The starting design was a nanobody of 121 residues, modelled against an acyl-CoA thioesterase from the Bacteroidota/Chlorobiota group. Its residues are numbered sequentially along the chain, without an antibody numbering scheme.

Target sequence: MGVVYNGNYLSYFEIGRNELMRHLGLAYTEVEKSGLILPVIDAYVKYIKPAYYDDVLEINARLDETLSAKIQFIYTISCNNVIIAEGYTNHVFANAETMKPVRPPKMYVELLQKHLGKL

Starting nanobody: EVQLVESGGGLVQAGGSLRLSCAASGRSISDYNLGWFRQAPGKERTFVARINSGDGITYYADSVKGRFTISRDNAKNTVYLQMNSLKPEDTAIYYCAAMLDGGHTQILNYWGQGTQVTVSS

Predicted complex (target, then binder):
Amino acid sequence: MGVVYNGNYLSYFEIGRNELMRHLGLAYTEVEKSGLILPVIDAYVKYIKPAYYDDVLEINARLDETLSAKIQFIYTISCNNVIIAEGYTNHVFANAETMKPVRPPKMYVELLQKHLGKL
Amino acid sequence: EVQLVESGGGLVQAGGSLRLSCAASGRSISDYNLGWFRQAPGKERTFVARINSGDGITYYADSVKGRFTISRDNAKNTVYLQMNSLKPEDTAIYYCAAMLDGGHTQILNYWGQGTQVTVSS
């Protein structure tokens, strides 16, 4: 059959999120240097069309416009310019040592406002 | 951020050869699968060739097997496409791509802007 397992779509979202964070100057390594991590709280995937083996997929990831303690990334997955899946993940910043949630750091808030202000 | 820039395209007679290059800037592309796609006028972009990171295994579309060779030089942050025995059907814009392995799929992260190859009969 050659149909991609539905669970792989979360891994696709992660790939897109990692590239977006690098673009924003917030690669995981930069967040870790601040003593923070960005764990996933929950996720949603809507499966619109199947992906097949050997497909080349494009992942679009963006930050939600609403600034809050919960950070939401919004995704689409496309194949041949046709959207095949969409969804989101929700995250919070947490202290890397204690695992306790913290407010988004000032540098993240400033960077986010700078990018959202350019929409 | 990775920026990909293709070069080496042009006009060539059927039976001739061209070598395309794609230079990456910003970051090392050593962890990416690298590939070439092409888009003929009025047609969808199609796969031409890929070379995997790590193991270096190469894949080719049936239409180019035996005529085209993909290679990479991670030290120069560059991927190449040697195109021999060119046919008018090879006329297209050629795009370089950097991809991550999605298991049974390829996750396309970066495209180049393309370079025109025109093969006259």
């Amino acid at each position: 059959m050659g149909v991609v397992y539905n669970g792989n779509y979360l891994s696709y979202f992660e790939i897109g999120r990692n590239e977006l964070m690098r673009h924003l100057g917030l690669a995981y390594t930069e967040v870790e240097k601040s003593g923070l991590i960005l764990p996933v709280i929950d996720a949603y995937v809507k499966y619109i069309k199947p992906a097949y083996y050997d497909d080349v997929l494009e992942i679009n990831a963006r930050l939600d416009e609403t600034l809050s303690a919960k950070i939401q990334f919004i995704y689409t997955i496309s194949c041949n310019n046709v959207i095949i899946a969409e969804g989101y993940t929700n995250h919070v910043f947490a202290n890397a040592e204690t695992m306790k949630p913290v407010r988004p750091p000032k540098m993240y808030v400033e960077l986010l406002q700078k990018h959202l202000g350019k929409l | 951020e990775v920026q990909l820039v293709e070069s080496g395209g042009g006009l060539v007679q059927a039976g001739g050869s061209l070598r395309l290059s794609c230079a990456a800037s910003g970051r090392s592309i050593s962890d990416y699968n690298l590939g070439w796609f092409r888009q003929a006028p009025g047609k969808e972009r199609t796969f031409v060739a890929r070379i995997n990171s790590g193991d270096g295994i190469t894949y080719y579309a049936d239409s180019v097997k035996g005529r085209f060779t993909i290679s990479r030089d991670n030290a120069k942050n560059t991927v190449y496409l040697q195109m021999n025995s060119l046919k008018p059907e090879d006329t297209a814009i050629y795009y370089c791509a950097a991809m991550l392995d999605g298991g049974h799929t390829q996750i396309l992260n970066y495209w180049g802007q393309g370079t025109q190859v025109t093969v006259s009969s």

All structures and effects on binding described here were computed from predictions of the interface, and none was measured.

The nanobody sat mainly on its CDR3 loop. The backbone of Gln106 and Leu108 hydrogen-bonded to the target's backbone at Asp55 and Leu57, pairing with the edge of a strand. Nearby, the binder's His104 lay against the target's Tyr53, Thr105 hydrogen-bonded to the target's Tyr12, and Ile107 nestled among the target's Tyr12, Ile15, Leu57 and Ile59.

On a target helix, Glu19 formed a salt bridge with the binder's Arg27 and hydrogen bonds with its Tyr32 and Tyr110. From the framework, Phe37 and Trp111 reached the target's Val56 and Glu58, respectively.

## Round 1: Y32I/H104T/T105L

Benchmarked against the starting design, Y32I/H104T/T105L ranked far lower for predicted binding. It could not be placed reliably on the target, so only the old contacts offered clues. Isoleucine at 32 in CDR1 lacked the hydroxyl that had bonded to the target's Glu19, and leucine at 105 lacked the one that had bonded to its Tyr12. Threonine at 104 had no ring to lay against the target's Tyr53. Any of these losses could have contributed.

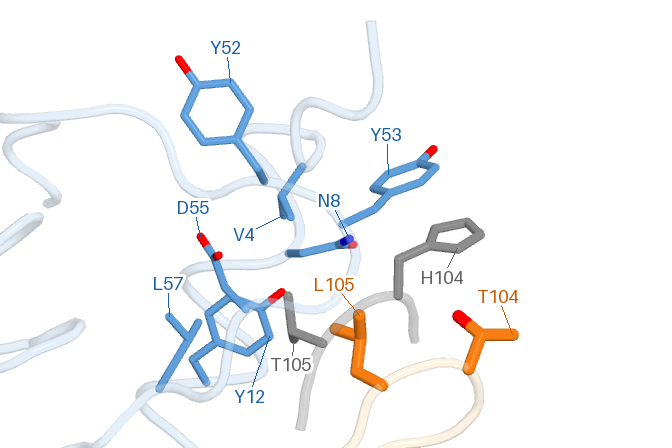
T105L and H104T laid onto the earlier pose, with old side chains in gray, new ones in orange and target residues, including Tyr12, Tyr53 and Asp55, in blue. These views use one predicted model apiece and draw its polar contacts as dashes; the discussion ignores those that don't recur across predictions.

## Round 2: T105D/I107M/N109K

The predicted affinity of T105D/I107M/N109K trailed far behind that of the starting design, and no dependable pose emerged. Aspartate at 105 would have brought a negative charge beside the target's Asp55, a plausible source of repulsion. Methionine put a longer, more flexible chain in the hydrophobic site of Ile107, while lysine replaced an asparagine that had only grazed the target's Ile15 and Glu19. The effects of these CDR3 mutations could not be separated.

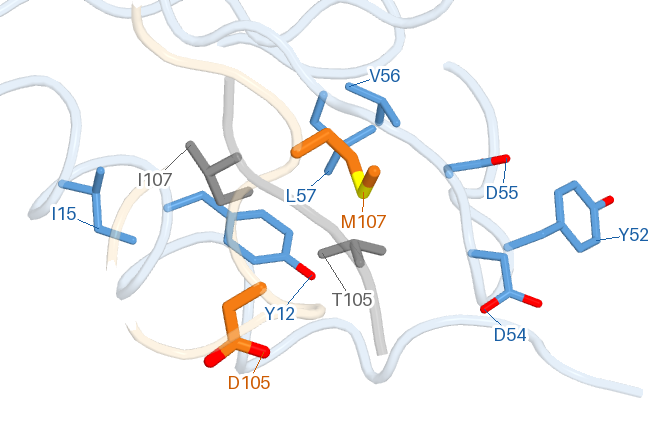
I107M and T105D laid onto the earlier pose, near the target's Tyr12, Ile15, Asp55 and Leu57.

## Round 3: H104G/Q106Y/L108Y

With H104G/Q106Y/L108Y, predicted binding suffered severely, and the variant's placement was uncertain. All the original residues had made backbone hydrogen bonds to the target, at Asp54, Asp55 or Leu57. Such bonds can survive a change of side chain, provided the backbone stays put. Glycine may have loosened the loop while giving up the contact with the target's Tyr53, or the tyrosines may have crowded the paired strands.

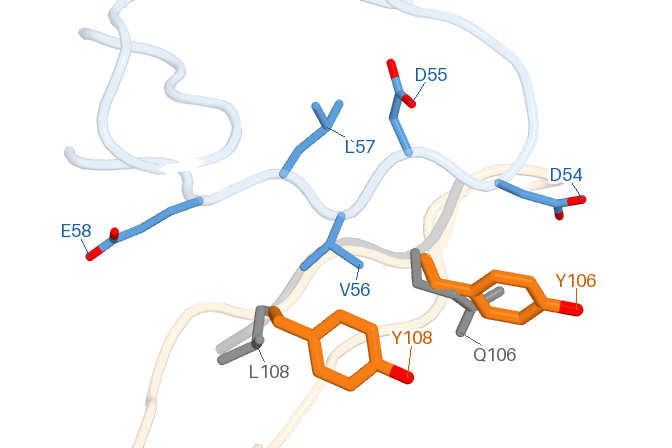
Q106Y and L108Y beside the target's Asp54 to Glu58.

## Round 4: H104Y/L108K/Y110K

Under H104Y/L108K/Y110K, binding was predicted to be much worse, with no trustworthy pose. The binder's Tyr110 had both rested against the target's Glu19 and hydrogen-bonded to it. Lysine offered a complementary charge, but a flexible amine need not reach where a ring holds a hydroxyl. The larger ring at 104 and the new charge at 108 were also possible causes. The starting design remained the best design so far.

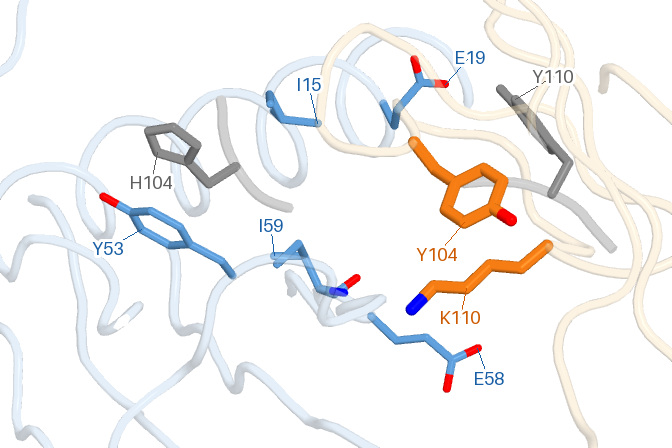
H104Y and Y110K laid onto the earlier pose, with the target's Ile15, Glu19, Tyr53 and Glu58.

## Round 5: N109L

Set against the best design so far, N109L ranked higher for predicted binding. Asparagine at this CDR3 position had merely brushed the target's Ile15 and Glu19, whereas leucine settled against Glu19. Glutamate has a nonpolar stem beneath its charged tip, and covering that stem probably suited leucine. The binder's Tyr110 lost its close packing with Glu19, but the net result was favorable, and N109L was carried forward.

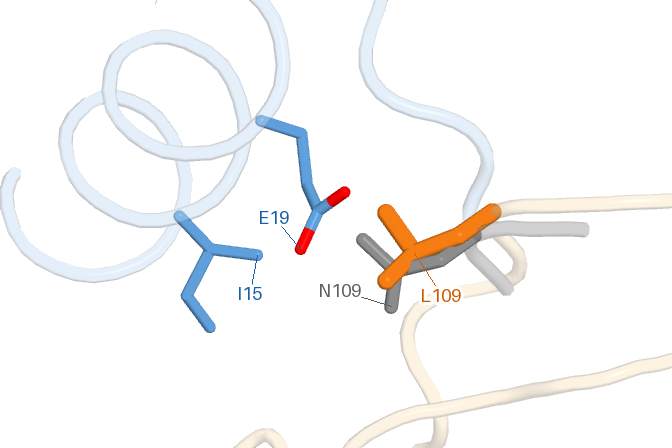
N109L beside the target's Ile15 and Glu19.

## Round 6: S28T

The affinity computed for S28T roughly equalled that of the best design so far. Neither serine nor threonine at this CDR1 position touched the target consistently, although the neighboring Arg27 did. The extra methyl group apparently had nothing to engage, and Ser28 was retained.

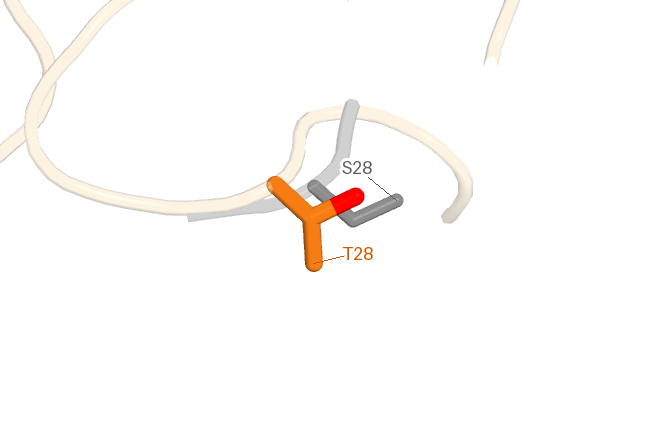
S28T, with no target residue close enough to be drawn.

## Round 7: H104F

With H104F, modelled binding suffered. Phenylalanine lay against the target's Tyr53 and kept the backbone hydrogen bond to its Asp54, just as histidine did, so the contacts did not explain the decline. Histidine's smaller, polar ring may have suited the site better. It had hydrogen-bonded to Tyr53 in the starting model, although that bond was not evident in the best design so far. His104 stayed.

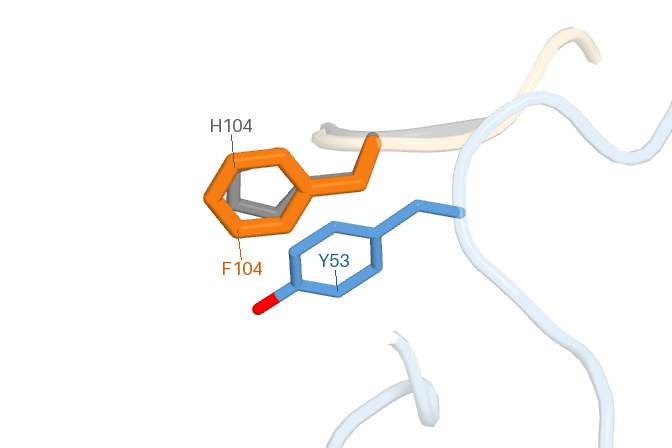
H104F beside the target's Tyr53.

## Round 8: Q106W/I107W/L108E

Under Q106W/I107W/L108E, predicted binding was far worse, and no convincing pose was found. These mutations fell in the middle of the strand pairing. The binder's Gln106 had leaned on the target's Val56, its Ile107 had filled the hydrophobic site, and its Leu108 had touched the target's Val56 and Glu58. Adjacent tryptophans may have been too bulky here, and glutamate at 108 would have faced the like charge of Glu58.

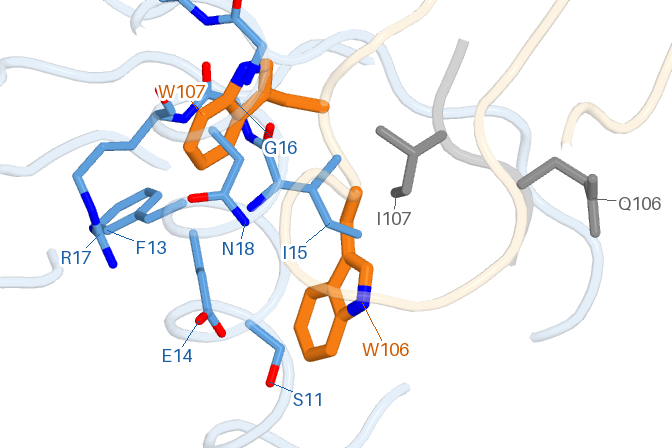
I107W and Q106W laid onto the earlier pose, with target residues including Glu14, Ile15, Asn18 and Glu19.

## Round 9: L100Q/L108F/L109N

Compared with the best design so far, L100Q/L108F/L109N ranked far lower for predicted binding, and its position on the target was unresolved. L109N undid the gain of round 5, but the starting design had docked with asparagine there, so reversal alone seemed an insufficient explanation. Phenylalanine at 108 added bulk beside the target's Val56 and Glu58. Glutamine at 100 in CDR3 replaced a leucine that had only skimmed the target's Ile15 and Glu19.

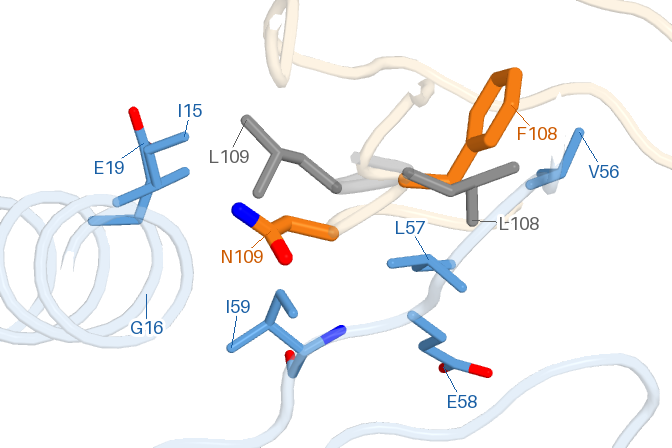
L108F and L109N among the target's Ile15, Glu19 and Val56 to Ile59.

## Round 10: L108A

The predicted affinity of L108A exceeded that of the best design so far. Alanine gave up leucine's side-chain contacts with the target's Val56 and Glu58 but preserved the backbone hydrogen bond to its Leu57. Meanwhile, the binder's Trp111 came to rest against Glu58.

Position 108 therefore seemed to matter chiefly for its backbone, with a small side chain letting its neighbors fit more closely. This reading agreed with the poor predictions for variants carrying tyrosine, lysine, glutamate or phenylalanine there, although each had other mutations too. L108A was carried forward alongside N109L.

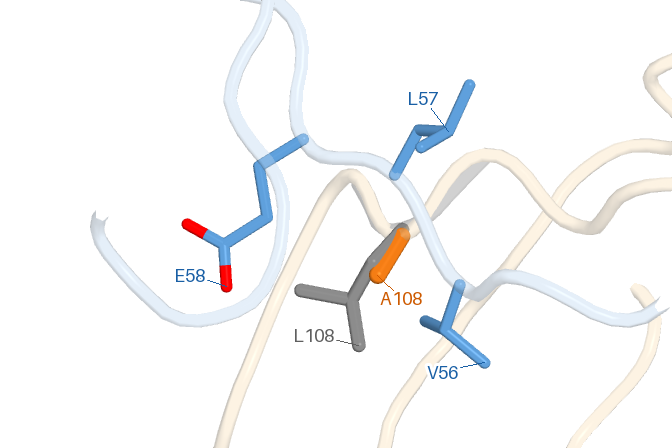
L108A beside the target's Val56, Leu57 and Glu58.

## Round 11: N52D

With N52D, predicted binding was essentially unaffected. This CDR2 position made no lasting contact with the target as either asparagine or aspartate, so the added charge was probably too remote to matter. The mutation was not adopted in this round.

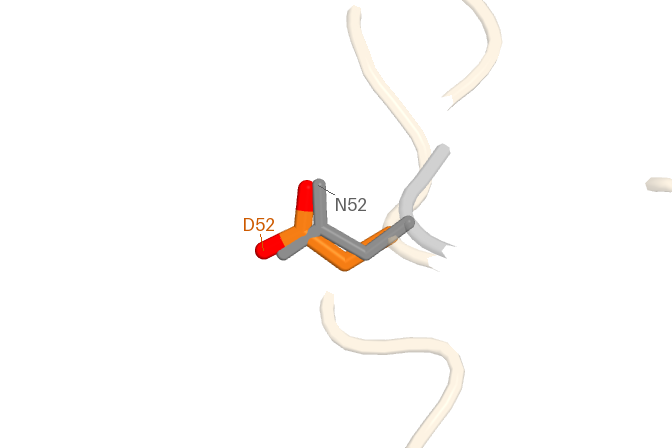
N52D, with no target residue near enough to be shown.

## Round 12: Y32E

Under Y32E, binding was computed to be far worse, and the variant had no reliable pose. The binder's Tyr32 had lain against the target's Glu19 and hydrogen-bonded to it. Glutamate removed both ring and hydroxyl and would have set one carboxylate near another. Because this was a single mutation, it showed directly how sensitive the position was, though it could not distinguish lost contacts from repulsion.

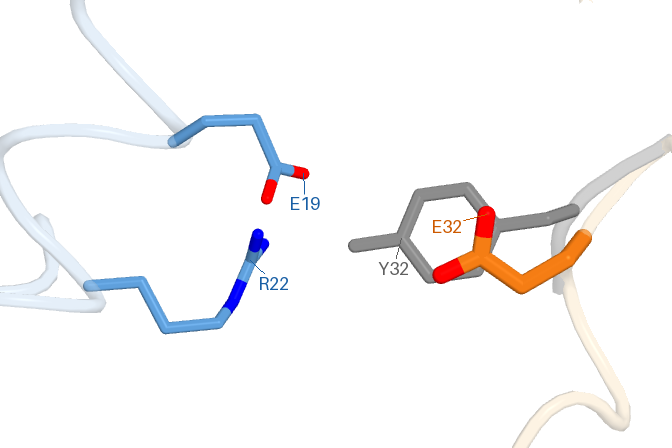
Y32E laid onto the earlier pose, near the target's Glu19 and Arg22.

## Round 13: I57T

Benchmarked against the best design so far, I57T ranked about equally for predicted binding. The binder's residue 57, in CDR2, had no persistent target contact before or after. Its Tyr32 no longer packed closely with the target's Glu19, but this shift carried no evident cost. Ile57 was kept.

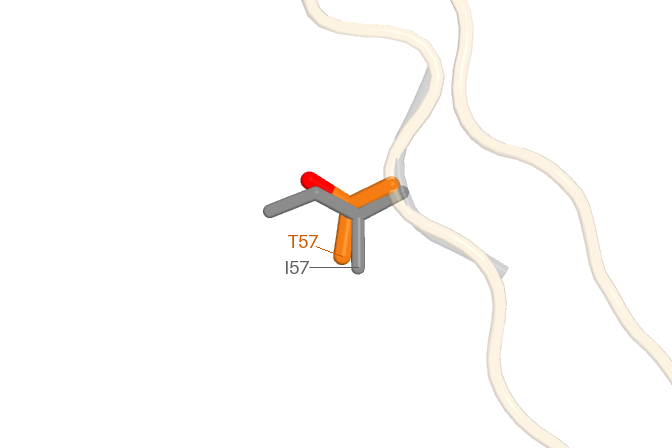
I57T, with no target residue within drawing range.

## Round 14: N52D/L100K/I107V

The affinity predicted for N52D/L100K/I107V surpassed that of the best design so far. Where Leu100 had made only glancing contact, lysine lay against the target's Ile15, presumably through its hydrocarbon stem, despite nearing the like charge of the target's Arg22. Valine at 107 kept contact with the target's Tyr12, Ile15 and Ile59 but no longer reached its Leu57. The binder's Tyr110 regained its packing with Glu19, while Trp111 lost its packing with Glu58.

Asp52 still made no steady contact and had been neutral alone, so the gain probably came from position 100, position 107 or both. All three mutations were carried forward.

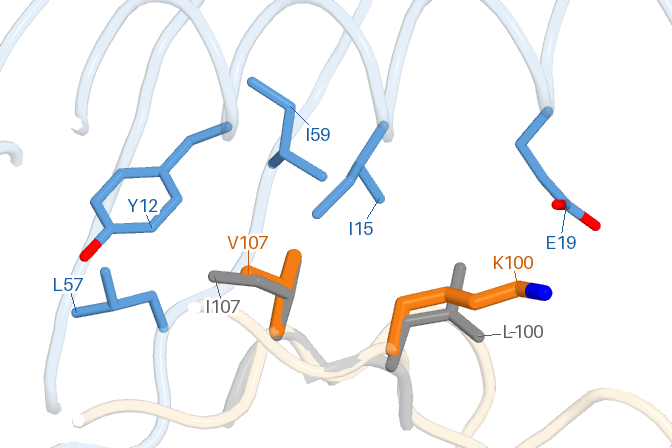
I107V and L100K among the target's Tyr12, Ile15, Glu19, Leu57 and Ile59.

## Round 15: K100R

With K100R, modelled binding was about unchanged. Like lysine, arginine rested against the target's Ile15 and brought a positive charge near its Arg22. A long stem with a basic tip appeared to serve equally well in either form, and Lys100 stayed.

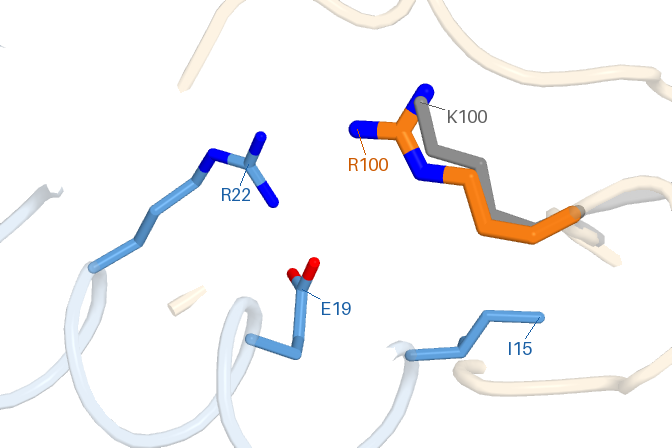
K100R near the target's Ile15, Glu19 and Arg22.

## Round 16: Y32F/K100R/L109Y

Under Y32F/K100R/L109Y, predicted binding was much worse. Phenylalanine at 32, lacking tyrosine's hydroxyl, lost the hydrogen bond to the target's Glu19 and all steady contact. Tyrosine at 109 still touched Glu19 but lost the contact with the target's Ile15 that leucine had by then acquired. Arg100 also disengaged, and renewed packing of the binder's Trp111 against Glu58 did not compensate. Since K100R had been neutral alone, suspicion fell on Y32F, L109Y or the combination.

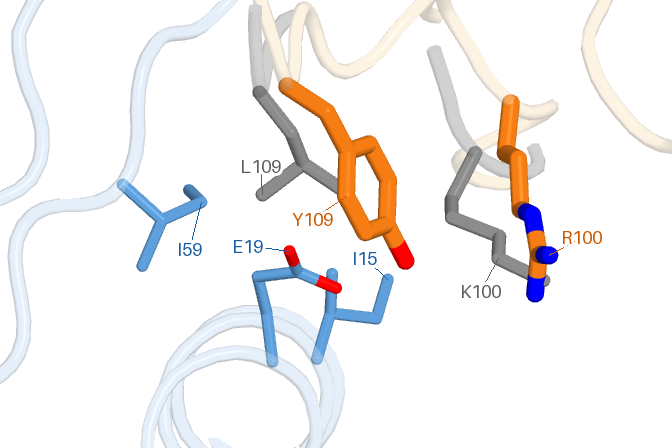
L109Y and K100R near the target's Ile15, Glu19 and Ile59.

## The resulting design

The best design overall came from round 14 and differed from the start by N52D/L100K/I107V/L108A/N109L.

Final nanobody: EVQLVESGGGLVQAGGSLRLSCAASGRSISDYNLGWFRQAPGKERTFVARIDSGDGITYYADSVKGRFTISRDNAKNTVYLQMNSLKPEDTAIYYCAAMKDGGHTQVALYWGQGTQVTVSS

Its predicted binding was far better than that of the starting design, and its interface was modelled with confidence. It preserved the strand pairing and also showed a salt bridge between the framework's Arg45 and the target's Glu58.

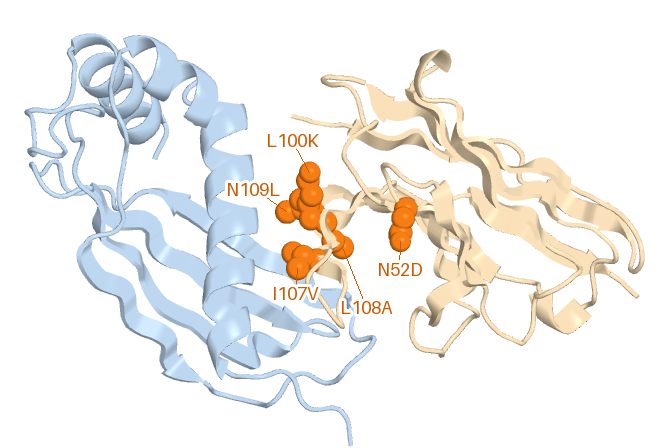
The whole final complex, with the target in pale blue, the binder in pale orange and side chains that differ from the start as orange spheres.

## What the target wants

The predictions favor a CDR3 whose backbone, at 104, 106 and 108, pairs with the target's Asp54, Asp55 and Leu57. Along this stretch, they prefer histidine to phenylalanine at 104 and alanine to leucine at 108. Thr105 and Gln106 appear worth keeping, though neither was changed alone. Position 107 seems to suit a compact, branched hydrophobic residue facing the target's Tyr12, Ile15 and Ile59.

Around the target's Glu19, the favored designs place Arg27 for a salt bridge and Tyr32 and Tyr110 for hydrogen bonds. Leucine at 109 covers the target's Ile15 and Glu19, and lysine or arginine at 100 can also reach Ile15.

The predictions argue against an acidic residue at binder position 32. Less firmly, because the evidence came from combined mutations, they discourage losing the hydroxyls at 32, 105 and 110, adding bulky rings at 106 to 109, or placing acids opposite the target's Asp55 and Glu58. The mutations tried at binder positions 28, 52 and 57, away from the interface, made little predicted difference on their own.